The site on this acyl-CoA thioesterase from Acidobacteriota posed a problem of mixed chemistry. Its β-strands set hydrophobic side chains beside charged ones, with exposed phenylalanines nearby, so a binder had to cover greasy surface without stranding polar groups. Every structure here was predicted, and every verdict on binding was computed from those structures rather than measured.

Target sequence: MSFQHPIAVRFRDLDALQHVNNAVTVTYLETARFAWWKLYLQDRPFEAEGFLIARIEVDYKKPILLTHDVRIEIHITHIGTKSFHLSYRIFDAKSGDTLARALTVQVMFDFALFTSKPLSTQAITWLESQR

Starting minibinder: SEEEREREEFWRLAARKLQEAMRREHPDADGLPEVRDGRLVFENAEGGRVEYTEEELVAIVDEVMAEAKAELERERARRRRRS

In silico complex, binder last:
Amino acid sequence: MSFQHPIAVRFRDLDALQHVNNAVTVTYLETARFAWWKLYLQDRPFEAEGFLIARIEVDYKKPILLTHDVRIEIHITHIGTKSFHLSYRIFDAKSGDTLARALTVQVMFDFALFTSKPLSTQAITWLESQR
Amino acid sequence: SEEEREREEFWRLAARKLQEAMRREHPDADGLPEVRDGRLVFENAEGGRVEYTEEELVAIVDEVMAEAKAELERERARRRRRS
């Protein structure tokens, strides 16, 4: 069972063509990603096991419209030593149409030492359980 | 607090610089990269191919963040020297 998160498309998200702006689409990915990571973090602050986005790639398939019932699916595609990769499908729940696909690389980061760090054993165990 | 707001602004700036650095180094490629054994593989229509390893991506993060921190420290020093 994959993780899914609903996205509320707002009128202010639209450009002059009444399509969701590409930059706003990236914020939808962030919203879903943080909701997903919070399942692991629980009540701990993000800095306890936080990450930076080293790479983000988006493949826009269809314009996202105000009339769509937008959801985002997240899958883990790789677990490394200091990083993990996520793939995303942005889709319309009414039709099942894929609106965009994306990939992000998260690099774990120590905000006190100001440097990258390995995934914790706890994080690796949890990530494997979500594959 | 003012310190917490400054930290948040710094991190947002640093995240944007990281994305910009990765964009400037983005190879000429069509579509999403392939993921193979943890490597990102970019391929263009001409058959040219570029791969990034985990170590390379981590190094870019460390480098960009070190530069962002150095830039903030220089800005703070300049503000203290105004007369």
């Amino acid at each position: 069972m994959s993780f899914q998160h609903p996205i509320a498309v707002r009128f202010r998200d639209l450009d002059a063509l009444q399509h969701v702006n590409n930059a706003v689409t990236v914020t939808y990915l962030e919203t879903a990603r943080f909701a997903w990571w919070k399942l692991y973090l629980q009540d701990r602050p993000f800095e306890a096991e936080g990450f930076l986005i080293a790479r983000i790639e988006v493949d826009y398939k269809k314009p996202i419209l105000l009339t769509h019932d937008v959801r985002i699916e997240i899958h883990i595609t790789h677990i490394g030593t200091k990083s993990f990769h996520l793939s995303y499908r942005i889709f319309d729940a009414k039709s099942g149409d894929t609106l965009a696909r994306a990939l992000t690389v998260q690099v774990m980061f120590d905000f006190a030492l100001f440097t990258s760090k390995p995934l914790s054993t706890q994080a690796i165990t949890w990530l494997e359980s979500q594959r | 607090s003012e310190e917490e707001r400054e930290r948040e602004e710094f991190w947002r700036l640093a995240a944007r610089k990281l994305q910009e650095a990765m964009r400037r180094e983005h190879p000429d490629a069509d579509g999403l990269p392939e993921v193979r054994d943890g490597r990102l593989v970019f391929e263009n229509a001409e058959g040219g191919r570029v791969e990034y390893t985990e170590e390379e991506l981590v190094a870019i993060v460390d480098e960009v963040m070190a530069e962002a921190k150095a830039e903030l420290e220089r800005e703070r020093a300049r503000r203290r020297r105004r007369s």

Each step made substitutions in the parent, the best binder up to that point.

## Step 1: P33D, V58G, M65L

Binder P33 had rested on target E57, V58 on target K82 and V107, and M65 on target L52, F109 and F114. Computed against the parent, the triple substitution was strongly negative for binding. No reliable pose emerged. An acid beside E57 or a helix-loosening glycine could have been responsible, but neither was tested alone.

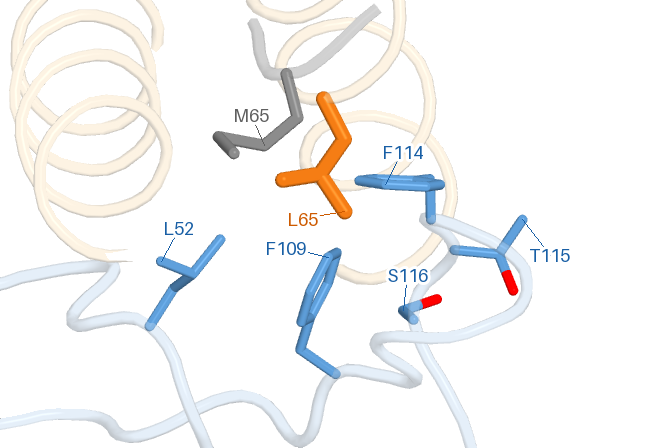
M65L beside target L52, F109 and F114, with the old side chain gray, the new one orange and target residues blue. Only one of the repeated predictions is pictured each time, with dashes for its possible hydrogen bonds; the discussion ignores those that don't recur across predictions.

## Step 2: L32R

Binder L32, in a loop, had lain across target E57, V58, D59, R101 and A102. With arginine there, binding was expected to fall sharply, and the binder could not be placed with confidence. Despite the nearby acids, this patch apparently favored a compact hydrophobic group.

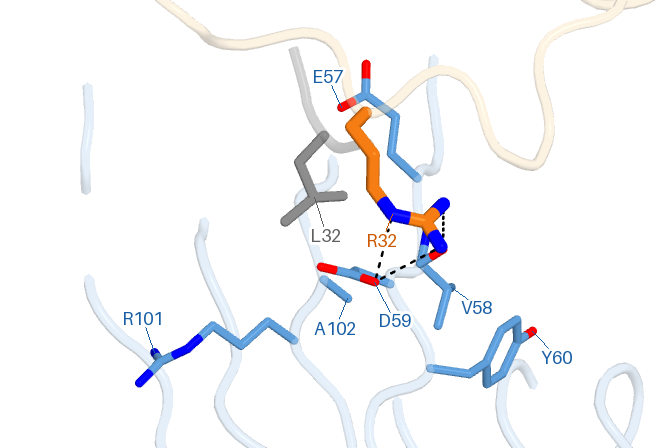
L32R with target E57, V58, D59, R101 and A102.

## Step 3: A14V

Binder A14, in the first helix, had no consistent contact with the target. Carrying A14V, the binder was predicted to attach more firmly, and it became the parent. Valine made no lasting contact either, and binder D62 lost its hydrogen bond to target T115, so the contacts did not explain the gain.

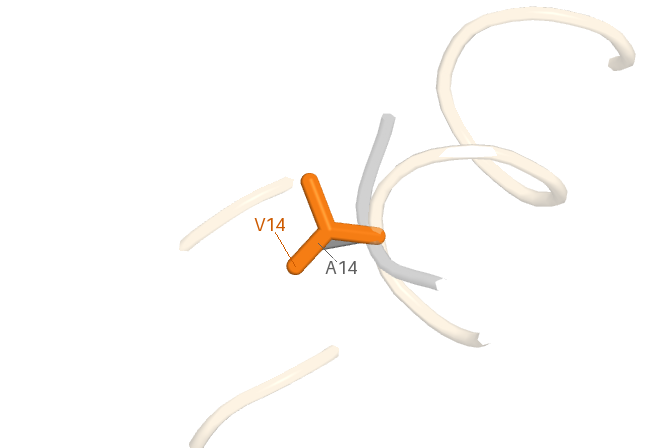
A14V, with no target residue near enough to draw.

## Step 4: F42L, E54Q

Binder F42 had leaned on target R55 and E57, while E54 hydrogen-bonded to the target backbone from T81 to S83 and to the S83 hydroxyl. The double mutant's modelled binding was greatly diminished, with no trustworthy pose. A carboxylate suits a run of backbone NH groups better than an amide does, though losing the aromatic ring may also have mattered.

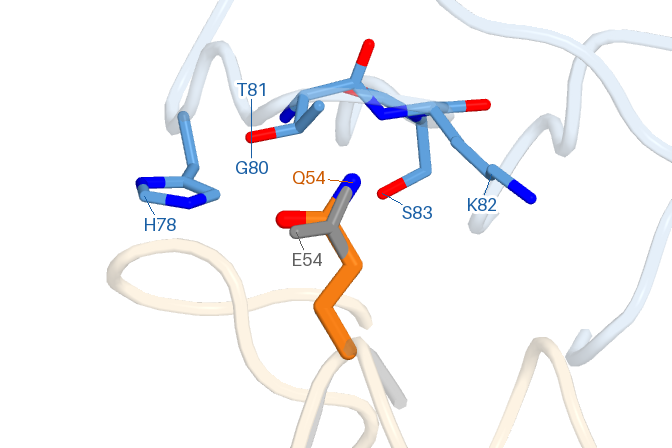
E54Q near target G80, T81, K82 and S83, with the variant laid onto the earlier pose.

## Step 5: E8R, F42Y, M65A

Binder E8 had no regular partner, F42 lay against target R55 and E57, and M65 against target L52, F109 and F114. Together, the substitutions pushed predicted binding upward, and all were carried forward.

R8 stayed free, Y42 hydrogen-bonded to target E57, and A65 kept only F109. Binder F10 now reached target F109, V14 reached target L52, and H26 packed against target E57. The new hydroxyl may have satisfied the acid while alanine made room for the first helix, but their shares could not be separated.

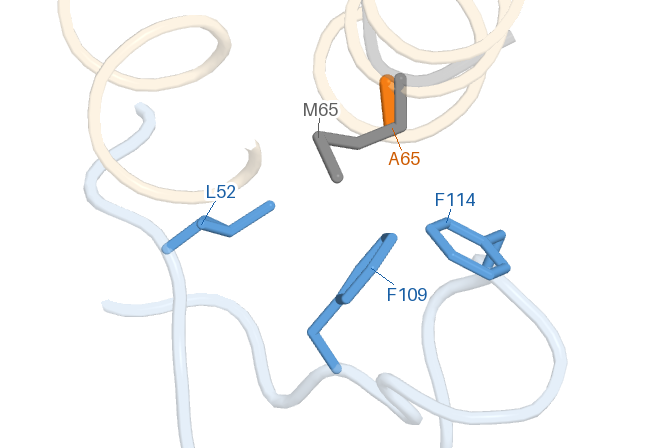
M65A with target L52, F109 and F114.

## Step 6: Q19M

Binder Q19 had made no persistent contact. Computed against the parent, Q19M was flat for binding and was not kept. Methionine grazed target I56 while binder H26 stopped packing on target E57, perhaps an even trade.

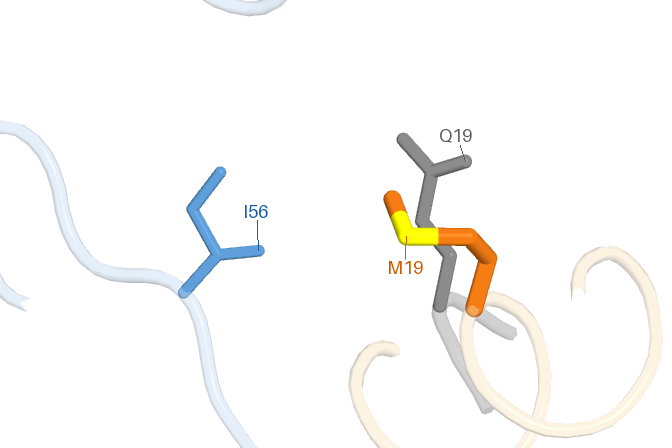
Q19M beside target I56.

## Step 7: L32R

In this parent, binder L32 still covered target E57 to D59, R101 and A102. With L32R, binding was expected to decrease steeply. Arginine found no stable partner, and binder H26 and Y42 lost their hydrogen bonds to target E57, with Y42 turning to R55. Leucine probably helped hold the neighboring polar groups in place.

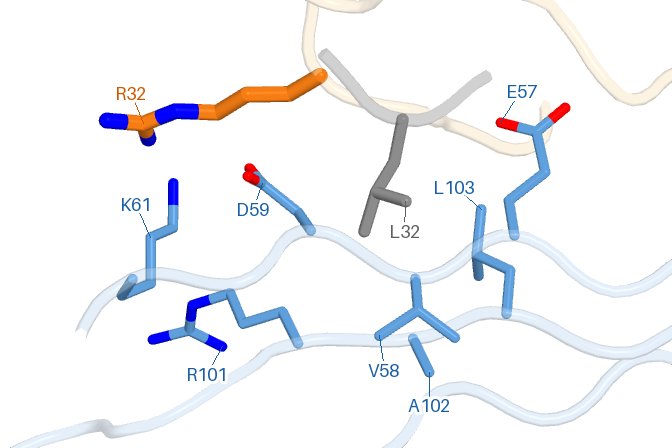
L32R with target E57, D59, K61, R101 and L103.

## Step 8: A66E

Binder A66, on the second helix, had not engaged the target. Carrying A66E, the binder was predicted to attach about as firmly, and the parent stayed. Glutamate also found no partner, as one would expect outside the interface.

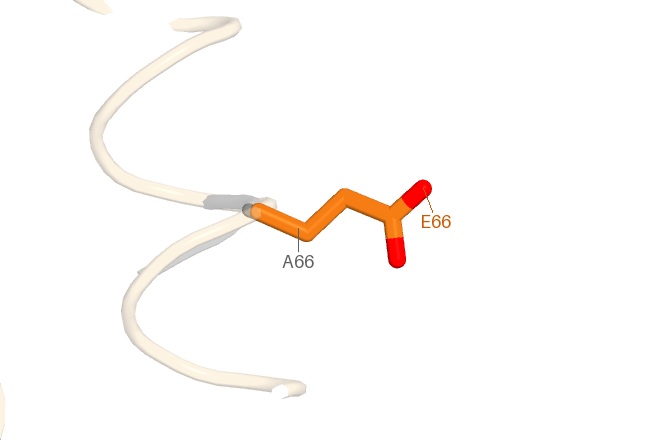
A66E, with no target residue within drawing range.

## Step 9: F10M, V35A, K69E

Binder F10 had nestled among target F109, F111 and F114, V35 against target H78 and H85, and K69 against target F114. Modelled binding of this mutant was much diminished. M10 kept only F114, A35 merely brushed H85, and E69 still lay on F114. Thinner packing on both the phenylalanines and the histidines was a plausible cause, though no substitution was isolated.

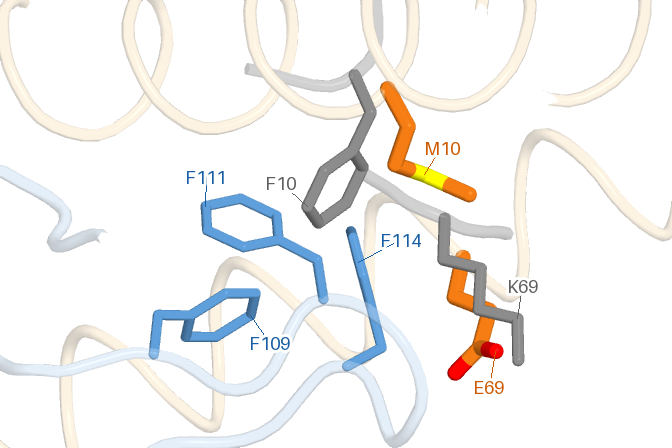
F10M and K69E with target F109, F111 and F114.

## Step 10: P33L, V35A, L40F

Binder P33 had touched target E57 and L103, V35 target H78 and H85, and L40 target R55 and L103. The combination drove predicted binding far downward. The pose shifted: L33 came away, A35 only skimmed L103, F40 settled on H85 and V105, and binder H26 let go of target E57. Reshaping this stretch likely spoiled its fit to the sheet.

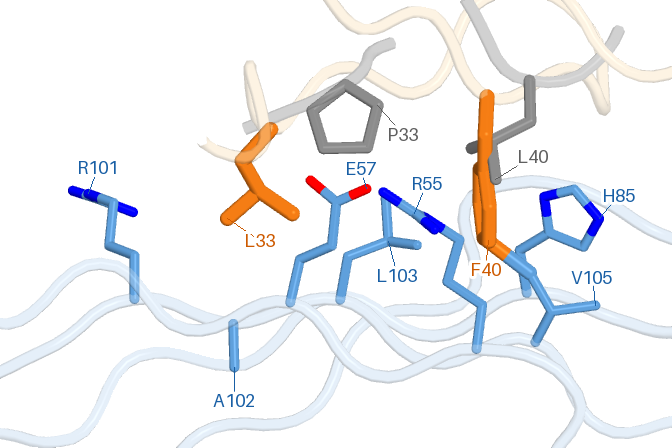
L40F and P33L with target R55, E57, H85, L103 and V105.

## Step 11: W11Q, M22Q

Binder W11 had packed against target F34, and M22 against target R55 and I56. Computed against the parent, the pair was positive for binding, and both were carried forward.

Q11 hydrogen-bonded to target E47 and lay on F111. Q22 kept R55 and added hydrogen bonds to E57 and the I56 backbone. Amides can both donate and accept, which probably suited these polar groups better than the hydrophobic side chains had, although either substitution could have supplied most of the gain.

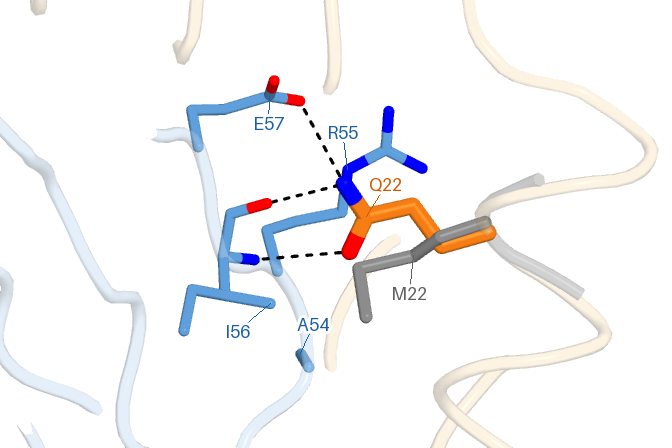
M22Q with target A54, R55, I56 and E57.

## Step 12: A66E

Binder A66 remained clear of the target in the new parent. With A66E, binding was expected to stay level, and the substitution was dropped. The added charge again had nothing to pair with.

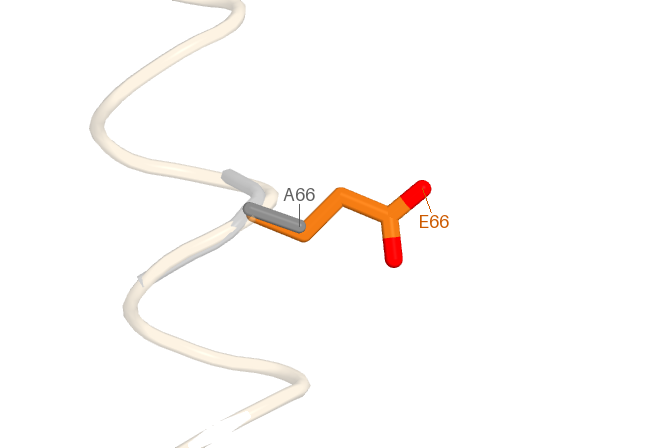
A66E, with no target residue close enough to show.

## Step 13: R7Y, L32R, V58A

Binder R7 had grazed target E47 and F111, L32 occupied its patch around target E57 and R101, and V58 sat on target K82 and V107. Carrying all three substitutions, the binder was predicted to attach less firmly.

In a shifted pose, Y7 packed against target F34, F46, G50 and F111 and hydrogen-bonded to the F51 backbone. R32 and A58 made only glancing contacts, and binder F10 left target F109. The new aromatic packing apparently could not repay those losses.

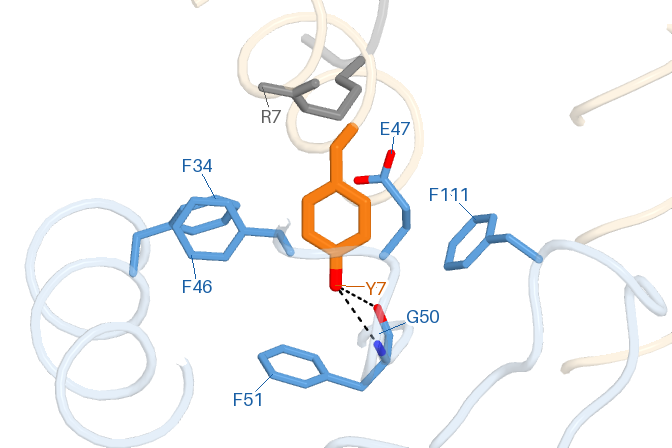
R7Y among target F34, F46, G50, F51 and F111, with the old binder laid onto the new pose.

## Step 14: R7Y, Q19M, L32R

Binder R7 had only skirted target E47 and F111, Q19 was free, and L32 spanned target E57 to D59, R101 and A102. This mutant's modelled binding was diminished. Y7 found the same aromatic pocket, and M19 lay on target R55 and I56. R32, however, sat near target K61 and R101, where like charges probably repelled.

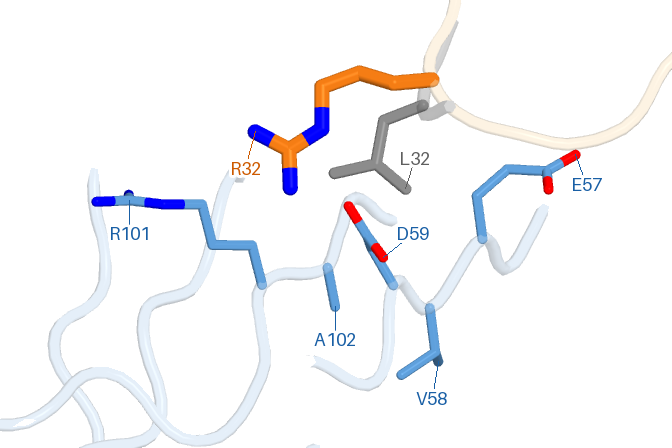
L32R with target E57, V58, D59, R101 and A102.

## Step 15: R7Y, L32R

Binder R7 had lightly met target E47 and F111, while L32 packed around target E57 and R101. These two substitutions pushed predicted binding steeply downward. Y7 again filled the pocket, but R32 scarcely reached target D59, and binder E3 approached the like-charged target E47. Losing leucine was the likeliest cause. The milder drops with V58A or Q19M added had no clear explanation.

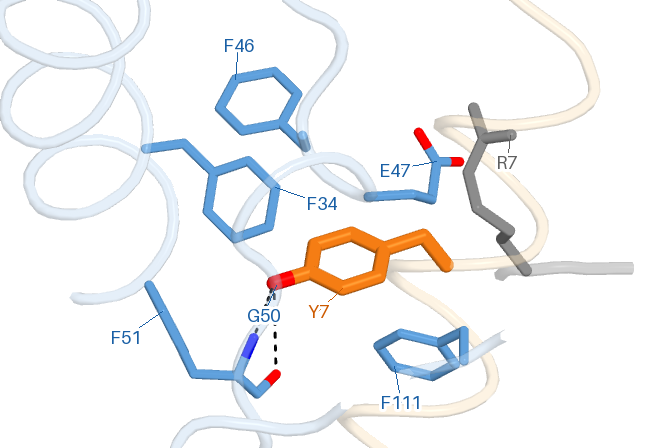
R7Y among target F34, F46, E47, F51 and F111, with the old binder laid onto the new pose.

## Step 16: Q19M

Binder Q19 still lacked a partner on the target. Computed on its own, Q19M was neutral for binding, and the parent stood. Methionine did pack on target I56, but this peripheral contact seemed to add little.

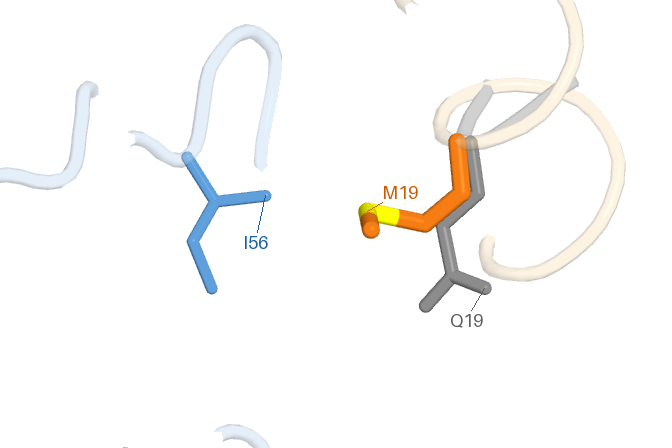
Q19M next to target I56.

## Step 17: L32R, V58A

Binder L32 had covered target E57 to D59, R101 and A102, and V58 had rested on target K82 and V107. With both replaced, binding was expected to decrease greatly. The pose moved, leaving R32 just brushing target L103 and A58 just brushing K82 and S116. L32R had been as damaging alone, so the cost of V58A remained uncertain.

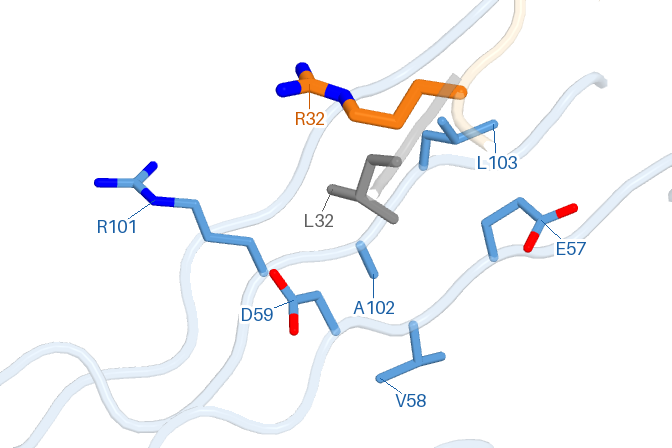
L32R with target E57, D59, R101 and L103.

## The design and its target

The best design came from step 11 and carried E8R, W11Q, A14V, M22Q, F42Y and M65A. Its interface was modelled with confidence, and its predicted binding was far better than the starting binder's.

Final sequence: SEEERERREFQRLVARKLQEAQRREHPDADGLPEVRDGRLVYENAEGGRVEYTEEELVAIVDEVAAEAKAELERERARRRRRS

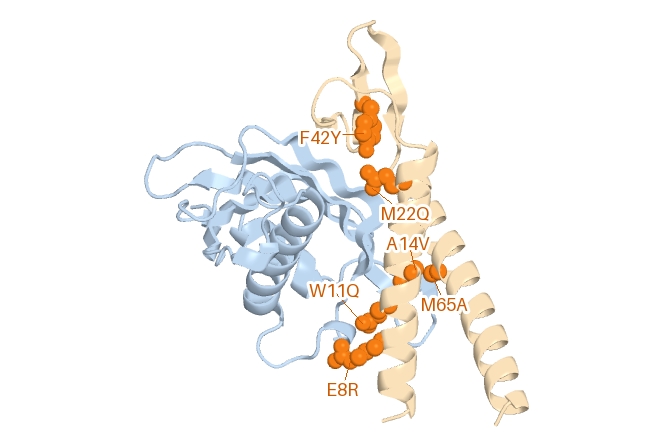
The final complex, with the target pale blue, the binder pale orange and side chains that differ from the start as orange spheres.

The predictions favored compact hydrophobic side chains on the target's sheet. The clearest case was binder L32, over target E57 to D59, R101 and A102. Binder P33, V35, L40 and V58 extended this cover, though they were changed only in groups, and the untested L57 and V61 lay on target V105 and V107. Binder F10 supplied a ring for target F109, F111 and F114, with a small A65 alongside and V14 on target L52.

For the polar groups, the favored design offered hydrogen bonds: Q22, H26 and Y42 around target E57, Q11 to target E47, E54 to target T81 through S83, and D62 to target T115 and S116. Methionine at binder position 19 and glutamate at 66 made little predicted difference. The predictions argued most firmly against arginine at 32, even with new packing elsewhere, and more tentatively against replacing P33 or E54 or trimming F10, V35 or V58.